The starting design is a nanobody (VHH) of 123 residues that has no reliably predicted position on its target, an outer membrane protein beta-barrel domain-containing protein from Deinococcus.

Target sequence: MMNFLRNAALTALLAAGTSAGAASYIGLYSPLIGVQYQQDLDPQSALRFGAGLPLGSVGGESSSFLLSGDAAYLYRLTAGTSSYVPYLGAGLGLTAFTGTNTTLIFNAGVLLGLEYHFTDRLNTAYEFGFGPAWSPESPTVLFAPSFRVGLNYRL

Starting nanobody: QVQLQESGGGLVQAGGSLRVSCAASGRTGIILRTAWFRQAPGKEREFLAAMDGGGGTNYGDSVRGRFTISRDYAKNSVDLQLDGLRPEDTAVYYCAAHVLPADDGWLKLKEYWGQGTQVTVSS

Predicted starting complex, target first:
């Protein structure tokens, strides 16, 4: 498990072309039970990856499960040392509803958030997103808001 | 909120056929899967058939070859055609849907059920 997360993070670092000394974070996020990894690319830019089990991952019926994964590019609106750091972003997500049939739900969106730094090593982020959600197996496209609260620890 | 309404139940003689329909109304969001179940008195609810949003189908072993699930675009419903009915098929037939609702949708799958329609097969 930890080797998988470490290898995924190394792959993202290699793909992203990080600056020397750029910070890395591991964290938790809500409203689901999830883990996330964030890699700064420079003082303002970062990539974030998350994976989790939404509430109701066993929807009380028919052996059904939900598993989510996402990736986001974040751009901080300041590079200073303020405890409050607003940011913008764009994200993509994939949720699998697994059971007798597996159904995939894709989502994309723009993000607006605020990092609050308790210390140099610990921050929380409050994030609002908005954008489409869709499934290849459904003609319906939804446009809906999303909320995310993360707690990050600098490695 | 999604509301599901079954229709088409009734009394039929053994060997006969019925078509039950499930219509969804309300603020539906993305319907990921619609399924049919039945429950006879004193028995556990039994899976019959399911159709995902893209039209993929799956059937329970006890009804394979006799029951057919389909989408009726004119009625905007998911129907179950019941052929070769036997007295042991007598039950209340329910539809259910797994939905990703618009208001909290991406991360919170909800399951909705109809009130059921009675199918009675006489010998």
């Amino acid at each position: 498990m930890m080797n998988f997360l470490r290898n995924a993070a190394l792959t993202a670092l290699l793909a992203a072309g990080t600056s020397a000394g750029a910070a890395s974070y591991i964290g938790l996020y809500s409203p689901l039970i999830g883990v996330q990894y964030q890699q700064d690319l420079d003082p303002q830019s970062a990539l974030r990856f998350g994976a989790g089990l939404p509430l109701g991952s066993v929807g009380g019926e028919s052996s059904s499960f939900l598993l989510s994964g996402d990736a986001a590019y974040l751009y901080r609106l300041t590079a200073g040392t303020s405890s409050y750091v607003p940011y913008l972003g764009a994200g993509l997500g994939l949720t699998a509803f697994t059971g007798t049939n597996t159904t995939l739900i894709f989502n994309a969106g723009v993000l607006l958030g605020l990092e609050y730094h308790f210390t140099d090593r610990l921050n929380t982020a409050y994030e609002f997103g908005f954008g489409p959600a869709w499934s290849p197996e459904s003609p319906t496209v939804l446009f809906a808001p999303s909320f995310r609260v993360g707690l990050n620890y600098r490695l | 909120q999604v509301q599901l309404q079954e229709s088409g139940g009734g009394l039929v003689q053994a060997g006969g056929s019925l078509r039950v329909s499930c219509a969804a109304s309300g603020r539906t969001g993305i319907i990921l899967r619609t399924a049919w179940f039945r429950q006879a008195p004193g028995k556990e609810r039994e899976f019959l058939a399911a159709m995902d949003g893209g039209g993929g189908t799956n059937y329970g072993d006890s009804v394979r070859g006799r029951f057919t699930i389909s989408r009726d675009y004119a009625k905007n419903s998911v129907d179950l055609q019941l052929d070769g009915l036997r007295p042991e098929d007598t039950a209340v037939y329910y539809c259910a849907a797994h939905v990703l609702p618009a208001d909290d949708g991406w991360l919170k799958l909800k399951e909705y059920w109809g009130q059921g329609t009675q199918v009675t097969v006489s010998s």

All structures and binding outcomes here are computed, not measured. Residues are numbered sequentially along each chain, not by an antibody scheme. Every substitution is in the binder, and the incumbent is the best design so far.

## Alanine at 33

What does R to A at position 33, in CDR1, do to the starting design?

Predicted binding is reduced, and R33 stays. Alanine removes a long, positively charged side chain that can donate hydrogen bonds. Neither design is placed reliably, so no particular lost contact can be blamed.

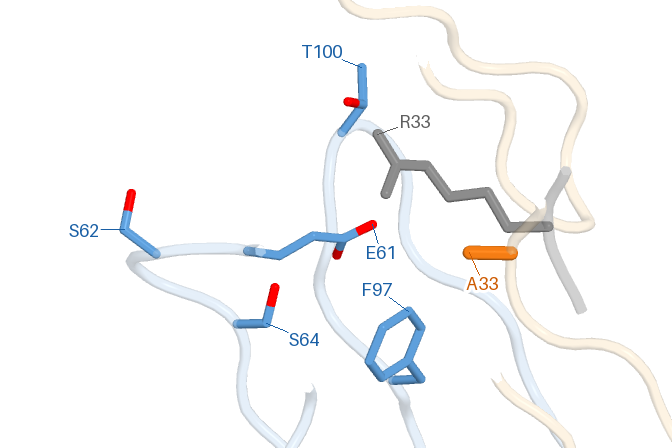
R to A at position 33 beside target E61, S64 and F97, with the old side chain gray, the new one orange and target residues blue. In every panel, a dashed line is a polar contact in that particular model; the discussion ignores those that don't recur across predictions.

## Arginine at 53

How does G to R at position 53, in CDR2, compare?

The mutant scores below the starting design and is dropped. Arginine adds bulk and charge where glycine allows a flexible backbone. Either might matter, but both poses are too uncertain to say.

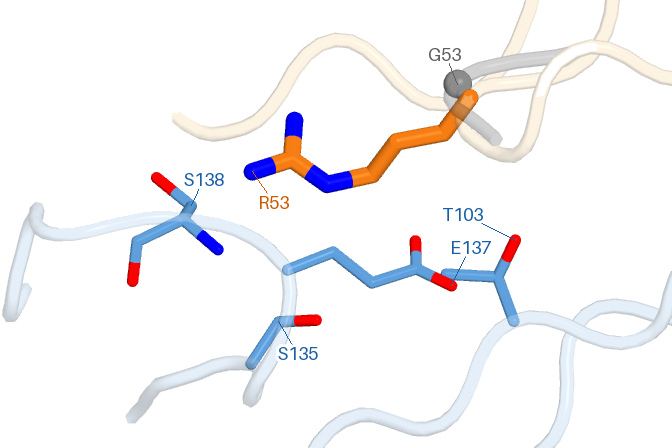
G to R at position 53 near target T103, S135 and E137, with the old binder laid onto the new pose.

## Proline at 30

What follows from I to P at position 30, in CDR1?

Computed binding goes down, so I30 remains. Proline restricts the backbone and offers less hydrophobic surface than isoleucine, though there is no dependable interface against which to test either explanation.

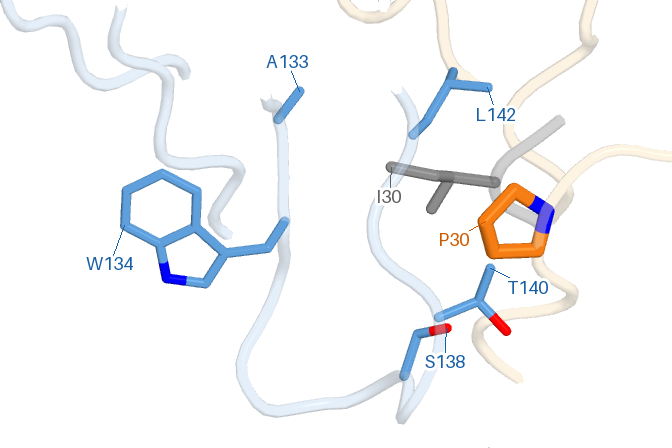
I to P at position 30, with target W134, T140 and L142.

## Alanine at 29

Does G to A at position 29, also in CDR1, make a difference?

Predicted binding is essentially unchanged, and G29 is kept. The added methyl group brings no evident benefit or cost, and the binder's placement remains unresolved.

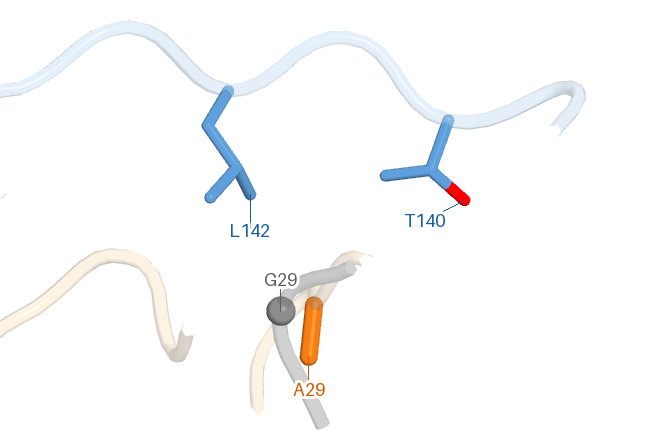
G to A at position 29, with target T140 and L142.

## Tryptophan at 109

What happens with L to W at position 109, in CDR3?

The mutant scores about level with the starting design, which remains the incumbent. A much larger, aromatic side chain is not enough here to establish a clear pose.

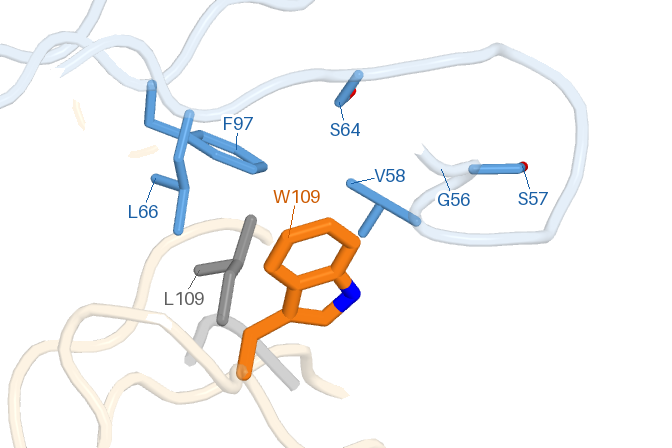
L to W at position 109, with target V58, L66 and F97.

## Valine at 30

How does I to V at position 30 fare?

It is inferior by the score and is set aside. Valine keeps isoleucine's branching but is one carbon smaller. Since proline also loses, this CDR1 site may favor the larger hydrophobic side chain, an inference made without a trustworthy pose.

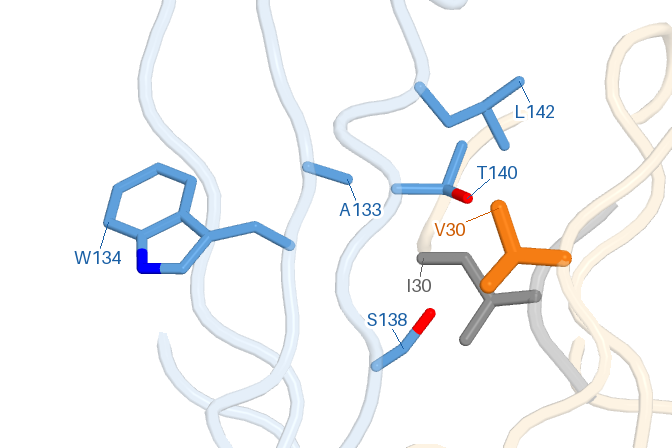
I to V at position 30, with target W134, T140 and L142.

## Positions 32, 102 and 106

What comes of combining L to H at position 32, A to V at position 102 and W to M at position 106?

Predicted affinity decreases, and none is kept. CDR1 becomes more polar, while CDR3 gains a branched side chain and loses a broad aromatic one. With the docking still uncertain, their effects cannot be separated.

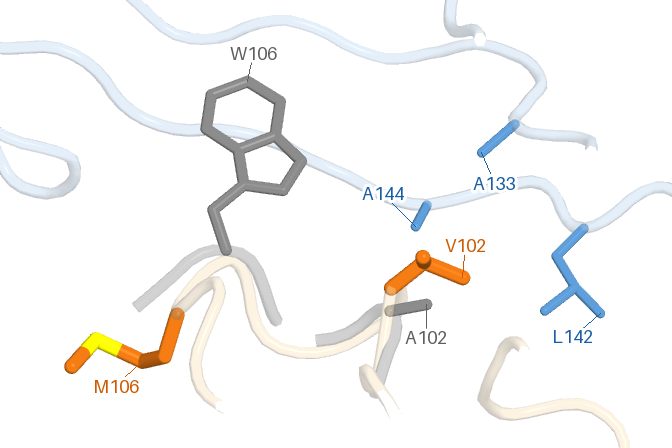
W to M at position 106 and A to V at position 102 near target A133, L142 and A144, with the old binder laid onto the new pose.

## Tyrosine at 52

What is the effect of D to Y at position 52, in CDR2?

Predicted binding is improved, and this mutant becomes the incumbent. With aspartate there is no reliable pose; with tyrosine a defined interface appears. Y52 rests against target F97, G99 and N101, and hydrogen-bonds to target E61 and the backbone of target T100.

Tyrosine plausibly suits this patch because its ring can cover nonpolar surface while its hydroxyl meets polar loop groups. Removing a negative charge near target E61 may also help.

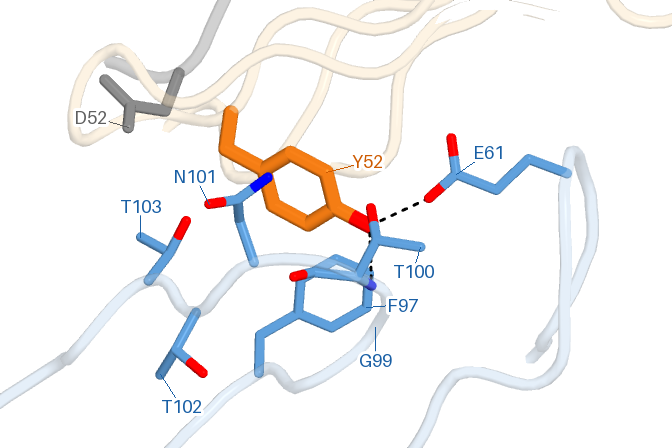
D to Y at position 52, with target E61, F97, G99, T100 and N101.

## Positions 29, 33 and 54

How does the incumbent respond to G to Y at position 29, R to A at position 33 and G to R at position 54?

Computed binding goes down, and all three are discarded. In the incumbent, G29 only grazes target T140 and L142, and G54 does the same at target T103 and E137. Binder R33 forms a salt bridge with target E61, hydrogen-bonds to target S64 and the G59 backbone, and lies against target F97.

The mutant cannot be placed reliably. Losing the arginine's contacts is a plausible cause, consistent with the earlier loss from A33 alone, but the bulky replacements for glycine may contribute.

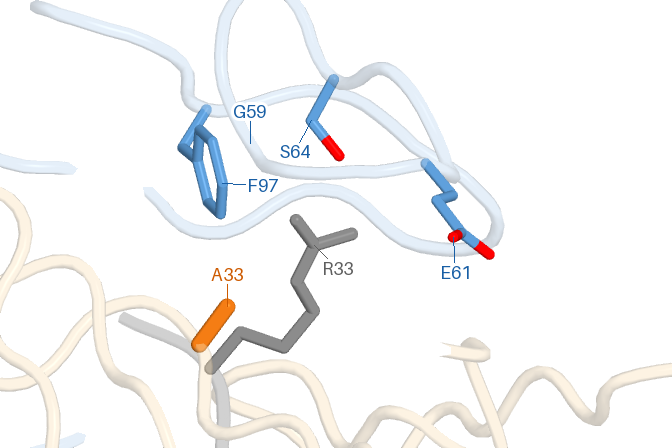
R to A at position 33, with target G59, E61, S64 and F97.

## Aspartate at 105

Does G to D at position 105, in CDR3, shift the prediction?

Predicted binding is about unchanged, so G105 stays. Glycine brushes target A144 and P145, whereas aspartate makes no lasting contact. Elsewhere, binder W106 gains target N107 and loses target F147, binder L107 leaves target A133, and Y52 loses its hydrogen bond to target E61. These shifts appear to balance out or matter little.

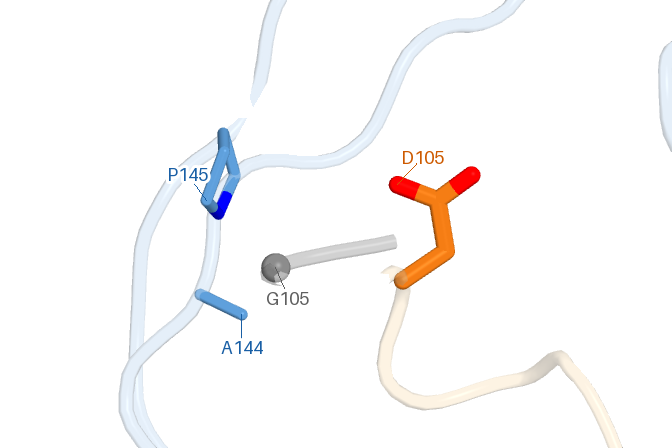
G to D at position 105, with target A144 and P145.

## Positions 52, 58 and 105

What results from Y to P at position 52, N to E at position 58 and G to L at position 105?

The mutant scores below the incumbent and is dropped; its pose is also uncertain. Proline removes the ring and hydroxyl that engage target F97 and the adjoining loop. In the incumbent, N58 of CDR2 touches target T100 and hydrogen-bonds to target E61, which a glutamate could repel. Leucine adds bulk where G105 scarcely meets the target. Any of these could be responsible.

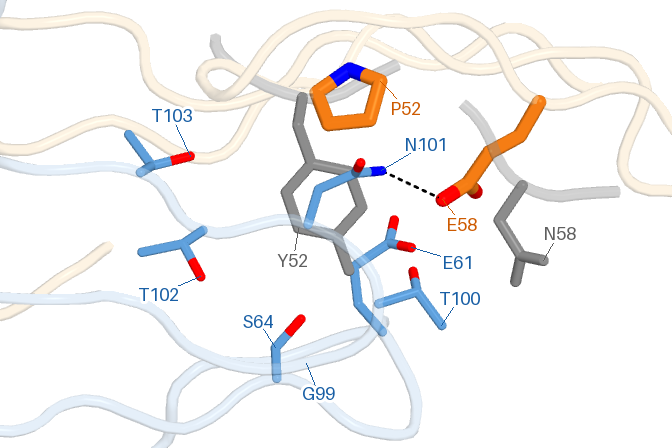
Y to P at position 52 and N to E at position 58, with target E61, T100 and N101.

## Phenylalanine at 98

Where does H to F at position 98, in CDR3, leave the design?

Predicted affinity decreases, and H98 is retained. Histidine sits against target F97, but with phenylalanine the binder has no dependable pose. The site may need histidine's smaller size or its polar nitrogens, beyond simply an aromatic ring.

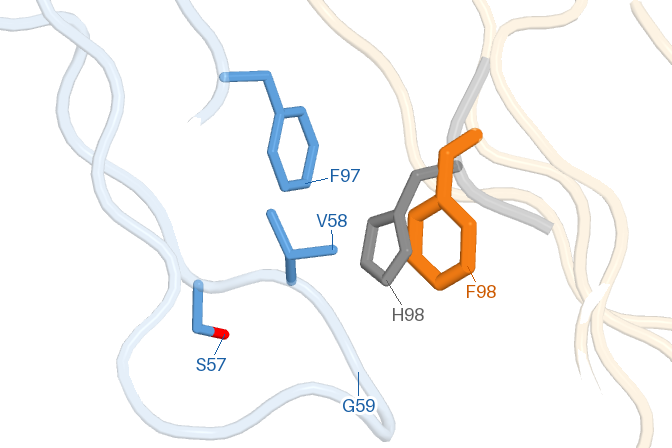
H to F at position 98, with target V58, G59 and F97.

## Isoleucine at 109

What does L to I at position 109 change?

Computed binding goes up by a large margin, and I109 joins Y52 in the incumbent. Both isomers press against target L66 and F97, so the contact changes lie elsewhere, around target E61. Framework residue F37 replaces binder F47 against it, and its salt bridge with R33 and hydrogen bond with Y52 are lost.

Isoleucine branches closer to the backbone and may seat CDR3 better on this hydrophobic patch. Shape seems more important than bulk, since tryptophan makes no difference in the starting design. Still, the contacts do not explain the size of the gain.

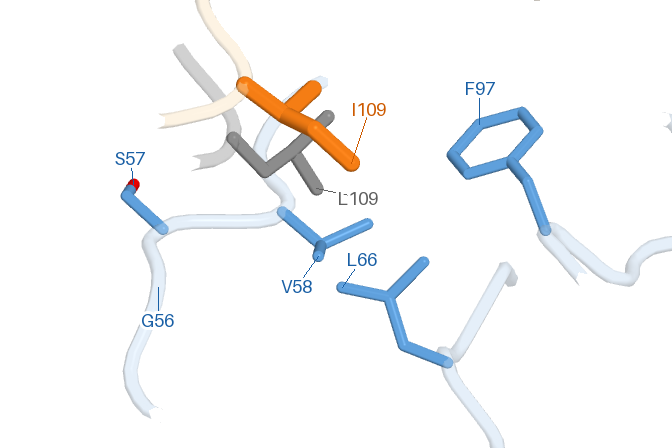
L to I at position 109, with target V58, L66 and F97.

## Leucine at 102

How does A to L at position 102, in CDR3, turn out?

It is inferior by the score, and the incumbent stands. Alanine only skims target L142, while leucine nestles against target A133, L142 and A144. Binder I30 gains target I105 and A133, and binder L107 gains target P54.

Against that, I30 leaves target L142, H98 leaves target F97, and the G29 backbone loses its hydrogen bond to target T140. In this background, the larger side chain may win local packing at the cost of displacing useful contacts.

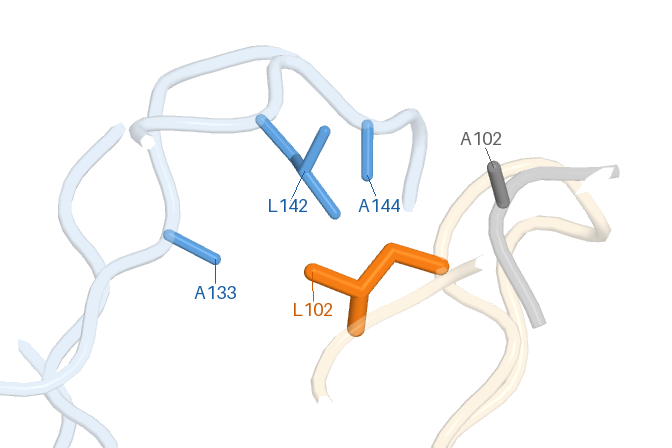
A to L at position 102 near target A133, L142 and A144, with the old binder laid onto the new pose.

## Positions 101, 102 and 107

What happens when CDR3 takes P to E at position 101, A to L at position 102 and L to P at position 107?

Predicted affinity increases greatly, and all three enter the incumbent. E101, like the proline before it, hardly touches target L142. Position 102 trades its faint contact with target L142 for packing against target A144. P107 keeps leucine's contact with A144 but gives up L142. Elsewhere, binder L100 meets target L142, W106 meets target P145, and framework Y73 hydrogen-bonds to target E137.

Removing one proline and adding another may reshape the loop to fit this nonpolar strand. Because L102 loses on its own, its effect appears to depend on its neighbors, and no single substitution can take the credit.

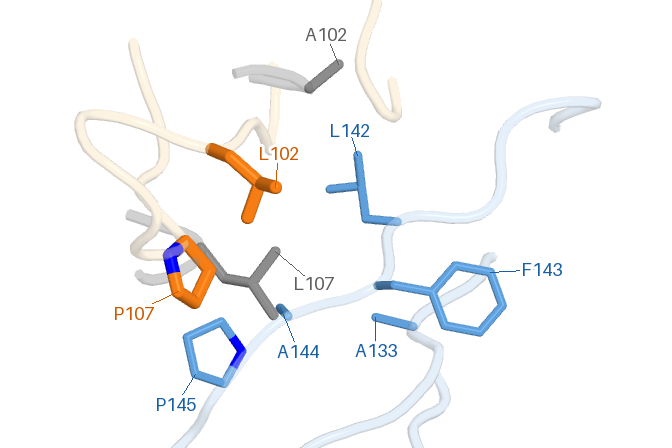
L to P at position 107 and A to L at position 102, with target L142, A144 and P145.

## Methionine at 52

How does Y to M at position 52 compare with the incumbent?

Predicted binding is sharply reduced, and Y52 stays. Methionine still touches target F97 and N101, but lacks tyrosine's packing against target T102 and its hydrogen bonds to the side chain and backbone of target T100. Binder R33 also loses its hydrogen bond to target S64, and I109 loses target V58. A flexible hydrophobic chain apparently cannot replace a rigid ring with a polar tip.

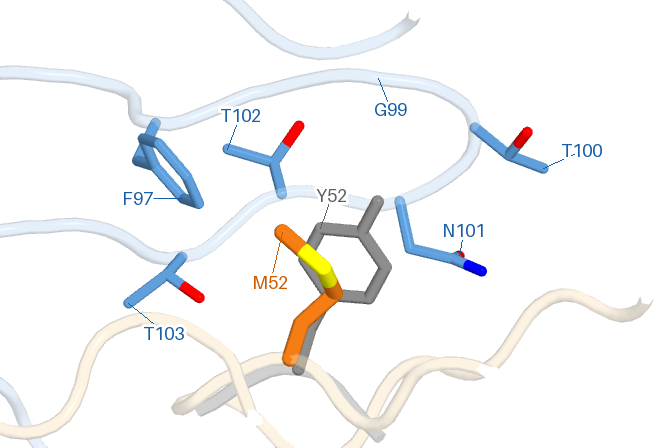
Y to M at position 52, with target F97, T100, N101 and T102.

## What the predictions favor

The best design overall scores far above the start. It carries D to Y at position 52, P to E at position 101, A to L at position 102, L to P at position 107 and L to I at position 109, and its interface is predicted with confidence.

Final nanobody: QVQLQESGGGLVQAGGSLRVSCAASGRTGIILRTAWFRQAPGKEREFLAAMYGGGGTNYGDSVRGRFTISRDYAKNSVDLQLDGLRPEDTAVYYCAAHVLELDDGWPKIKEYWGQGTQVTVSS

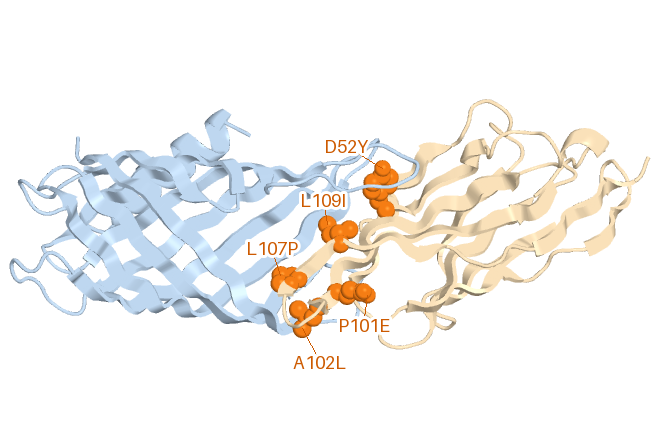
The whole final complex, with the target pale blue, the binder pale orange and side chains that differ from the start as orange spheres.

The predictions favor a binder that surrounds target F97, here with L32, R33, Y52, H98 and I109. The clearest preferences are for tyrosine at 52, combining ring packing with hydrogen bonds to target T100, and isoleucine at 109, against target V58, L66 and F97. Positions 33 and 98 favor side chains that both pack and hydrogen-bond, reaching target S64 and the G59 backbone respectively.

A second, largely nonpolar surface suits hydrophobic residues: binder I30 against target W134 and L142, L100 against target I105 and L142, L102 and P107 against target A144, and W106 along target P145 to F147. E101, L102 and P107 are supported only as a set. Framework R71 and Y73 add polar contacts with target E137, though neither is tested by substitution.

The predictions argue against shrinking I30, trimming R33 to alanine, putting arginine at 53, or exchanging Y52 or H98 for a side chain without a polar group. They also caution against adding bulk merely to gain contacts, since the fit of the whole loop appears to matter more.